# Changing a nanobody against a LuxR family regulator

The target was a LuxR family transcriptional regulator from Actinomycetes.

Target sequence: MLSHSLVSLADELLADARAAHTGRSAKTLHGGRDHALRQTLLAFAAGKRTGKHESPGEATLQVLRGKVVLSTDDGVWEGTEGEYLVLPAQQHDLEAVEDAVVLLTTAVTTHSEA

Starting nanobody, numbered sequentially along the chain: EVQLLESGGGEVQPGGSLRLSCAASGFTDSDYWSSWYRQAPGKQREWVSVIFNDGRTYYAESVKGRFTISRDNAKNTLYLQMSSLRAEDTAVYYCAKSRRNVLVTPRNPYAYWGQGTLVTVKP

The two are predicted to dock like this:
């Protein structure tokens, strides 16, 4: 499949997020109904947030630009460029403290039953 | 020799107020976040609030609008101002410090914890 420059895409997605009424933009890099793995770039203008969400499976978050805060009922995490978090299974909200870009990776276990 | 010591707990009527303090000593760098947790009898410890190095504050939904976290850097002291207290706020309250970039959760094995101070809200 195609390769991507995450640095270049982060620039593009931030520009799109700043121009969008929602202050957010997203691009799925890999995924779809035939794939267990999904990778999505998310860009947020400062002050914007996702709202409470649950991951559909195991997920990780990698901060590529800026500063974000992830909140759950159990706790809170602040991350900046180069930092990484294994997402909790519970509901979480992600807020951009500054203009930010994150890489969200999600794995759905659909074929390995125990 | 890291130490965290909570104080200010006690009994209070519903709707009342208390101010908790946490004196910190032995921390040699600023790469820690300061937070409050609580544990009600028979329940798991839960997060209450955090203050980040830049002064931004976050609160658990159950205490938003009623509790305020603050600090006095000159005294190395963390505060929790609690108001509009309810019976469900009865718990042992703990202050904690954890390194930046680590998830602030009750199960974080790298956090430093105080001994706790009991808050009892009478029925």

Every verdict on binding, like every structure, was computed rather than measured.

## CDR2 and CDR3 along the target's strands

The first mutant changed the nanobody from D to S at position 54 and Y to D at position 58, and was predicted to impair binding severely. In CDR2, D54 had sat near the like-charged target E78, while Y58 had rested on target V69 and hydrogen-bonded to target E95. No reliable pose emerged, but replacing that ring with an acid may have outweighed any relief of repulsion.

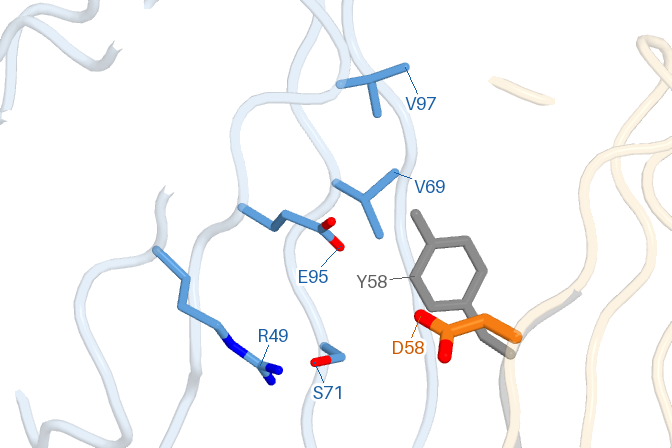
Y to D at position 58, with the old side chain gray, the new one orange and target residues, including V69 and E95, blue. The close-ups each come from a single predicted structure, whose polar contacts are dashed; the text goes by what most predictions agree on, which may be fewer bonds.

With Y to F at position 58 and N to W at position 101, the modelled interaction got weaker. Phenylalanine lacks the hydroxyl that could bond to target E95, and tryptophan added bulk where N101 of CDR3 had made a backbone hydrogen bond with target W77. The pose was uncertain, and either change could have been responsible.

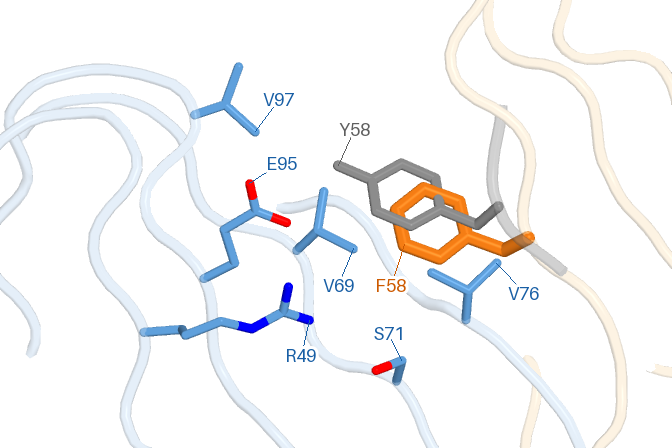
Y to F at position 58, near target V69, V76 and E95.

Combining F to D at position 52, R to K at position 100, L to D at position 103 and R to Y at position 107 was predicted to be very damaging. The nanobody's F52 and L103 had both lain against target V76, R100 had formed a salt bridge with target E83, and R107 had no steady partner. The mutant could not be placed reliably, perhaps because burying two acids is costly.

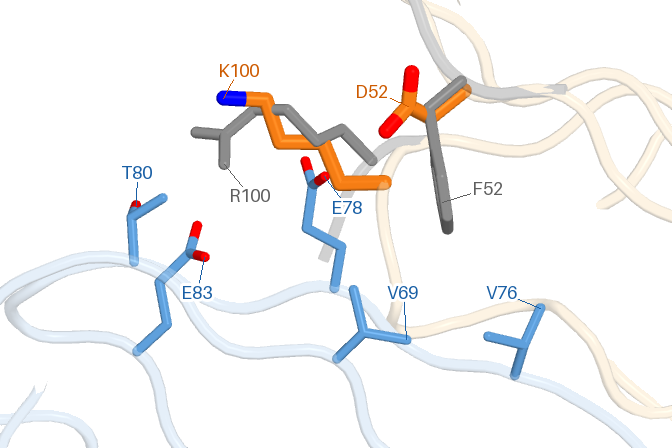
R to K at position 100 and F to D at position 52, laid onto the earlier pose beside target V76, E78 and E83.

V to Y at position 102 was predicted to improve binding, and this mutant replaced the starting design as the running best. The CDR3 valine had grazed target V76 and W77, and the tyrosine only brushed the latter, so direct contacts explained little. A new salt bridge between nanobody R107 and target D74 suggested an indirect effect through the loop.

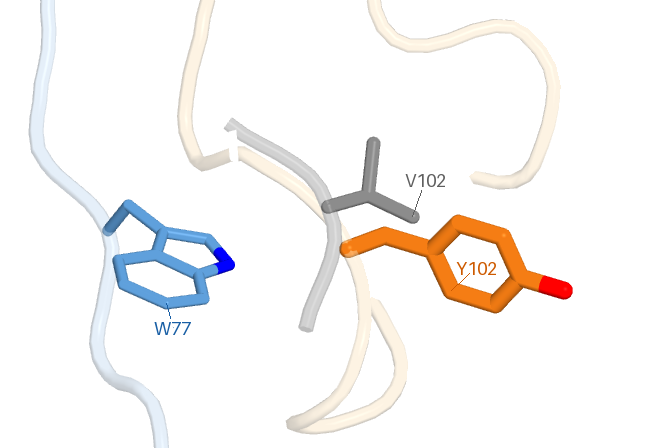
V to Y at position 102, beside target W77.

After Y to E at position 58, the modelled interaction became much weaker. No dependable pose remained, but the chemistry offered a likely reason: glutamate removed the ring lying on target V69 and put a negative charge where tyrosine had bonded to the acidic target E95.

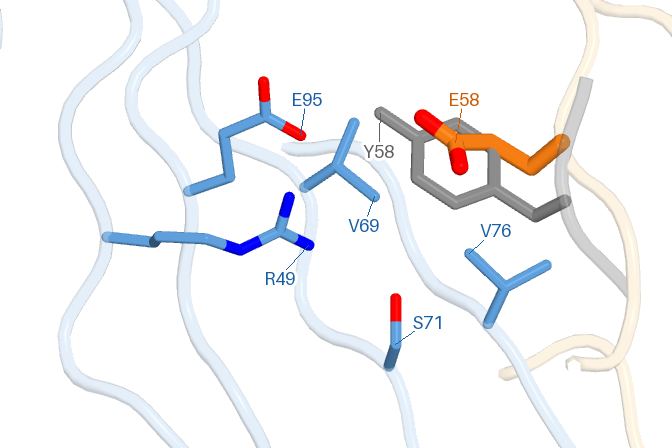
Y to E at position 58, with target V69, S71 and E95.

The next mutant carried S to I at position 98, L to F at position 103, V to M at position 104 and P to K at position 106. The set was predicted to be advantageous, and all four CDR3 changes entered the running best. Where L103 had touched target W77 and L85, F103 spread over target G75, V76, W77 and P88. M104 kept valine's packing and backbone pairing with target V76, while positions 98 and 106 still made little or no contact. Framework E61 gained a backbone bond to target D73, although the R107 salt bridge was lost. This mutant alone could not show which change helped.

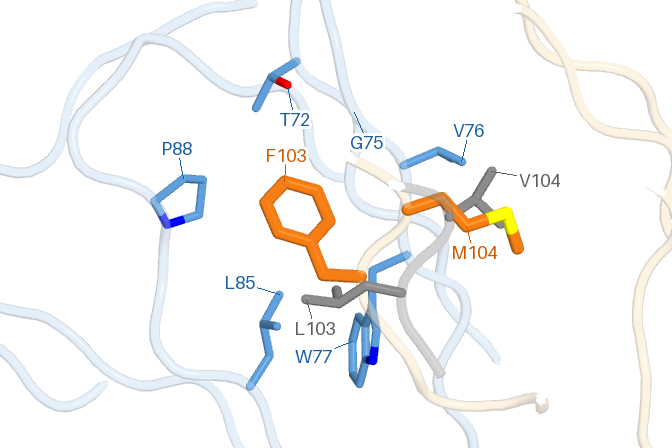
L to F at position 103 and V to M at position 104, against target V76, W77, L85 and P88.

## The interface around target V76 and W77, and its margins

Y to D at position 110 was predicted to impair binding. Neither residue at this CDR3 position made steady contact with the target. Nanobody N101 lost a hydrogen bond to target W77, so the effect may have travelled through the shape of the loop.

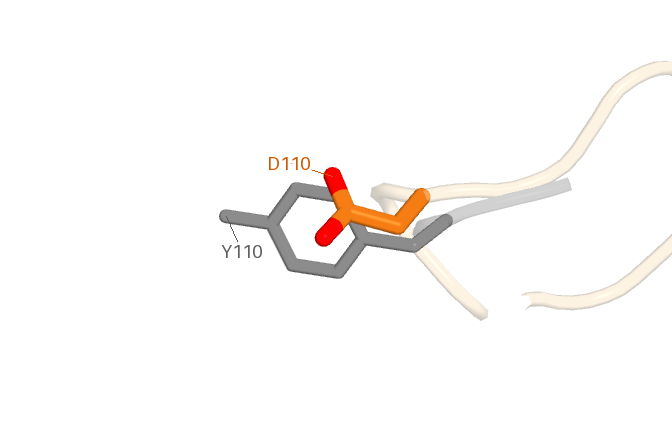
Y to D at position 110, with no target residue close enough to draw.

Pairing Y to W at position 58 with F to R at position 103 weakened the modelled interaction greatly. W58 still covered target V69 and V76 but lacked the hydrogen bond to target E95. R103 kept target W77 and P88 but gave up target G75 and V76, and nanobody E61 left target D73. New polar contacts, including a salt bridge from nanobody D54 to target K67, apparently did not compensate.

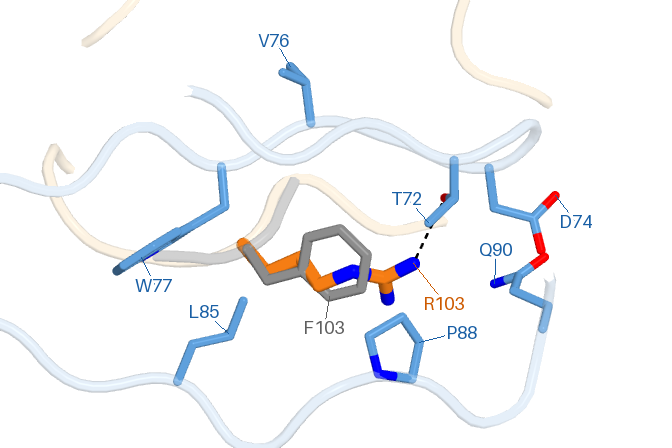
F to R at position 103, among target V76, W77 and P88.

F to L at position 52 was predicted to be tolerated, with no clear gain, so the running best kept phenylalanine. The ring had leaned on target E78, whereas leucine only skimmed target V76 and E78. Nanobody W33 and V50 settled against target V76, possibly offsetting contacts lost here and elsewhere.

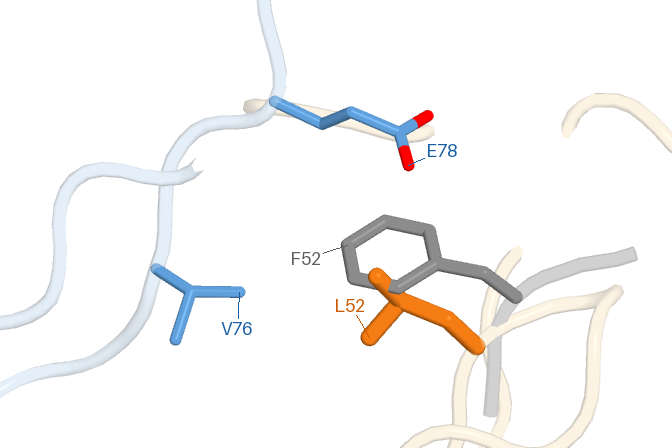
F to L at position 52, near target V76 and E78.

The mutant with N to Y at position 101 had a weaker modelled interaction. Asparagine had hydrogen-bonded to target W77 while touching target E83, and tyrosine kept only the latter contact. Nanobody T105 also lost its bond to the backbone of target D74, suggesting that the ring disturbed CDR3 more widely.

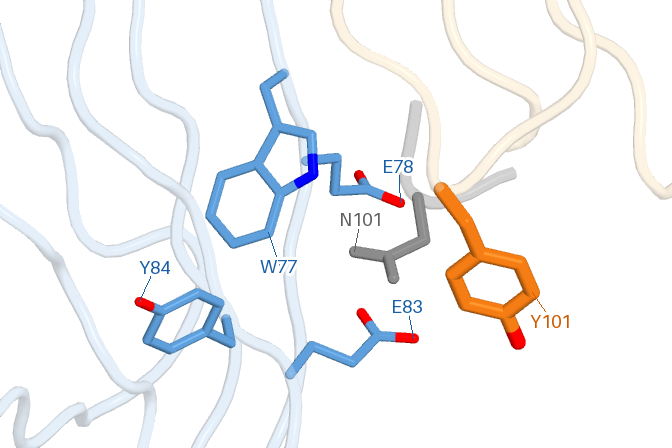
N to Y at position 101, beside target W77 and E83.

Together, R to H at position 56, Y to V at position 58, M to H at position 104 and T to N at position 105 were predicted to be highly damaging. Packing against target V97, V69 and V76 survived, but hydrogen bonds did not: position 58 lost its bond to target E95, position 104 to target V76 and position 105 to target D74. Nonpolar contact alone seemed insufficient, though no single change could be blamed.

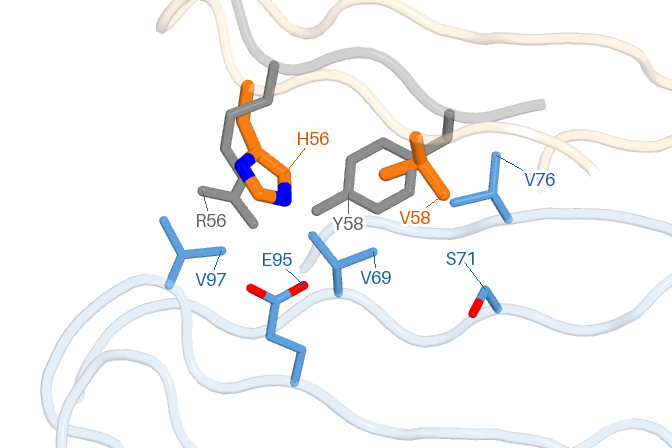
R to H at position 56 and Y to V at position 58, with target V69, E95 and V97.

Two reversions, F to L at position 103 and M to V at position 104, were predicted to impair binding. Valine preserved the backbone pairing with target V76, but leucine reached only target W77 within the patch that phenylalanine had covered. Hydrogen bonds from nanobody N101 to target W77 and from nanobody T105 to target D74 also disappeared.

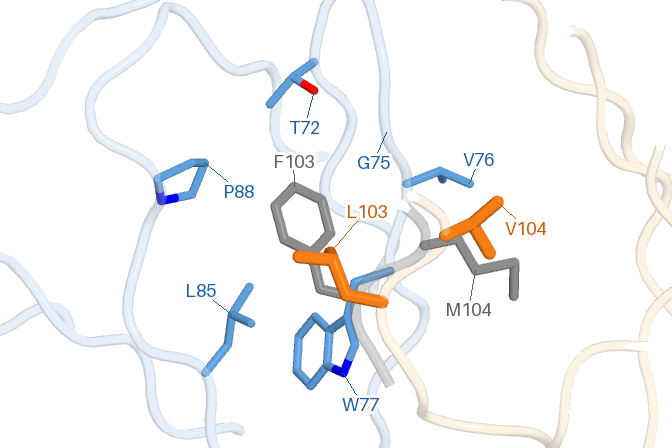
F to L at position 103 and M to V at position 104, near target V76, W77 and P88.

The modelled interaction got weaker with F to D at position 52. A ring resting on target E78 became an acid beside it, which probably caused repulsion. Nanobody R100 gained contacts with target E78, but nanobody Y58 and N101 lost hydrogen bonds to target E95 and W77, respectively.

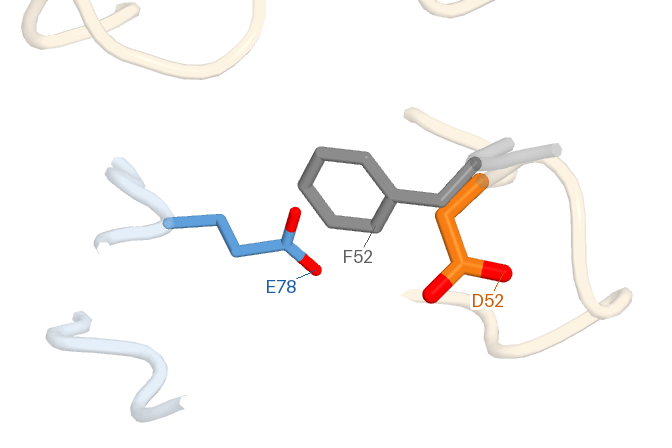
F to D at position 52, next to target E78.

On its own, F to L at position 103 was predicted to be damaging. Leucine held no steady contact where phenylalanine had spanned target G75, V76, W77 and P88. This isolated the value of F103 in the running best, and suggested that a broad, flat ring suited the patch better than a branched side chain.

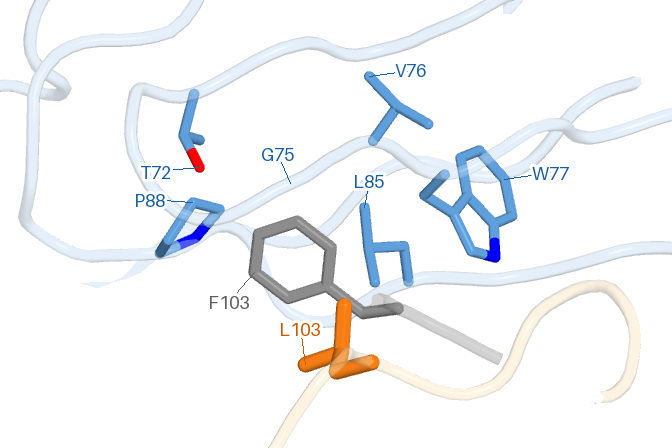
F to L at position 103, facing target G75, V76, W77 and P88.

## The three loops around target E78

W to G at position 33, together with Y to D at position 110, made the modelled interaction stronger, and both changes were carried forward. W33 of CDR1 had only grazed target E78, and neither new residue held a steady contact. Nanobody R100 gained packing and a backbone pairing with target E78, while N101 lost a hydrogen bond to target W77. Because D110 alone had been unfavorable in the same background, the gain pointed to G33, which perhaps made room for CDR3. Glycine was never tried without D110, however.

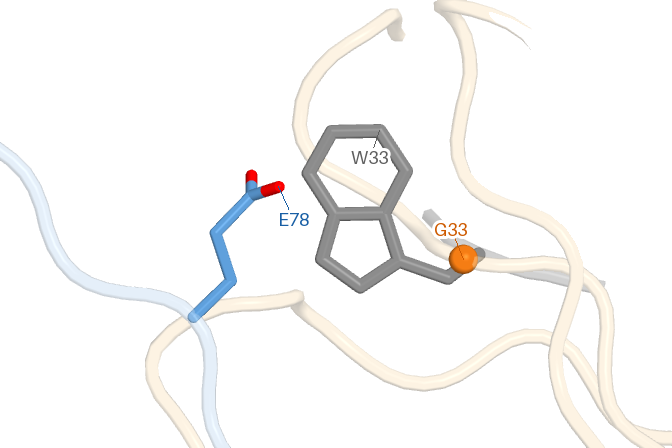
W to G at position 33, near target E78.

A mutant with V to F at position 50, R to H at position 56, R to M at position 100 and F to L at position 103 was predicted to impair binding sharply. V50 had only brushed target V76, but both arginines had formed salt bridges with target E78, and F103 had covered the patch around target W77. The model found no trustworthy pose, plausibly because charge pairing and aromatic packing were removed together.

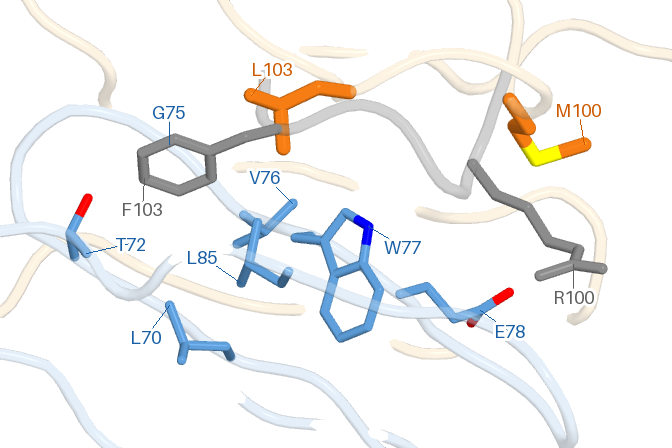
F to L at position 103 and R to M at position 100, with target W77, E78 and L85.

F to K at position 52 was predicted to be very damaging. Phenylalanine had lain against target E78, so an opposite charge might have seemed attractive, yet no reliable pose resulted. Lysine may have been costly to bury, or unwelcome where nanobody R56 and R100 already paired with that acid.

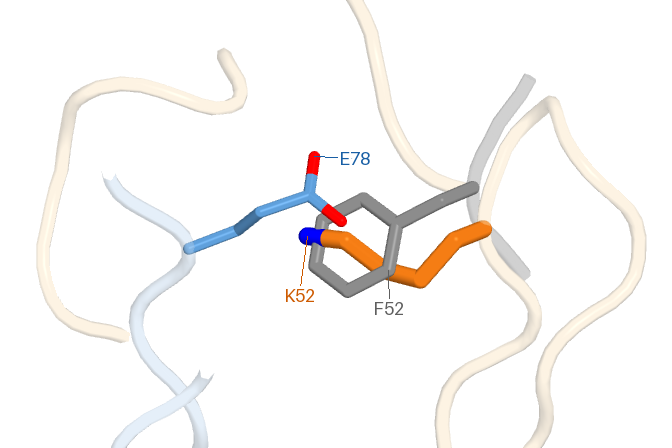
F to K at position 52, beside target E78.

With N to Q at position 101, the modelled interaction became far weaker. Asparagine's backbone hydrogen bond with target W77 gave way to a glancing touch. Nanobody R100 and T105 lost bonds to the target backbone, and F103 slipped off target P88. One extra methylene was apparently enough to unsettle much of CDR3.

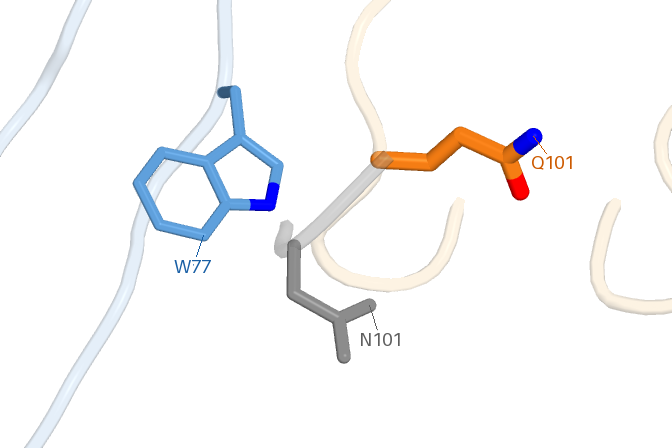
N to Q at position 101 beside target W77, with the old nanobody laid onto the new pose.

## The whole interface

The best design overall carried G33, I98, Y102, F103, M104, K106 and D110. Its interface was modelled with confidence, and it was predicted to bind far better than the starting nanobody.

Final sequence: EVQLLESGGGEVQPGGSLRLSCAASGFTDSDYGSSWYRQAPGKQREWVSVIFNDGRTYYAESVKGRFTISRDNAKNTLYLQMSSLRAEDTAVYYCAKIRRNYFMTKRNPDAYWGQGTLVTVKP

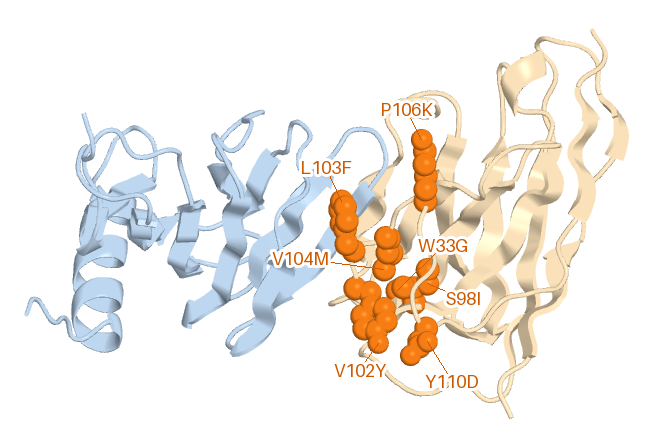
The final complex, with the target pale blue, the nanobody pale orange and side chains that differ from the start as orange spheres.

The predictions favored a binder whose CDR3 followed the target from D74 to E78, combining backbone hydrogen bonds with nonpolar packing. The clearest preferences in that loop were an aromatic F103 over the patch around target W77, and a short, polar N101. Nanobody R100 supplied positive charge to target E78 and E83, position 104 paired with the backbone of target V76 as either valine or methionine, and T105 bonded to target D74, although none of these three was changed alone.

Outside CDR3, the models favored tyrosine at position 58, whose ring and hydroxyl suited target V69 and E95, and an uncharged, hydrophobic phenylalanine or leucine at position 52. Nanobody R56 paired with target E78, framework W47 rested on target D74 to V76, and glycine was preferred to tryptophan at position 33, at least alongside D110. The predictions argued against an acid at position 58, either charge at position 52, a larger residue at position 101 and loss of the ring at position 103.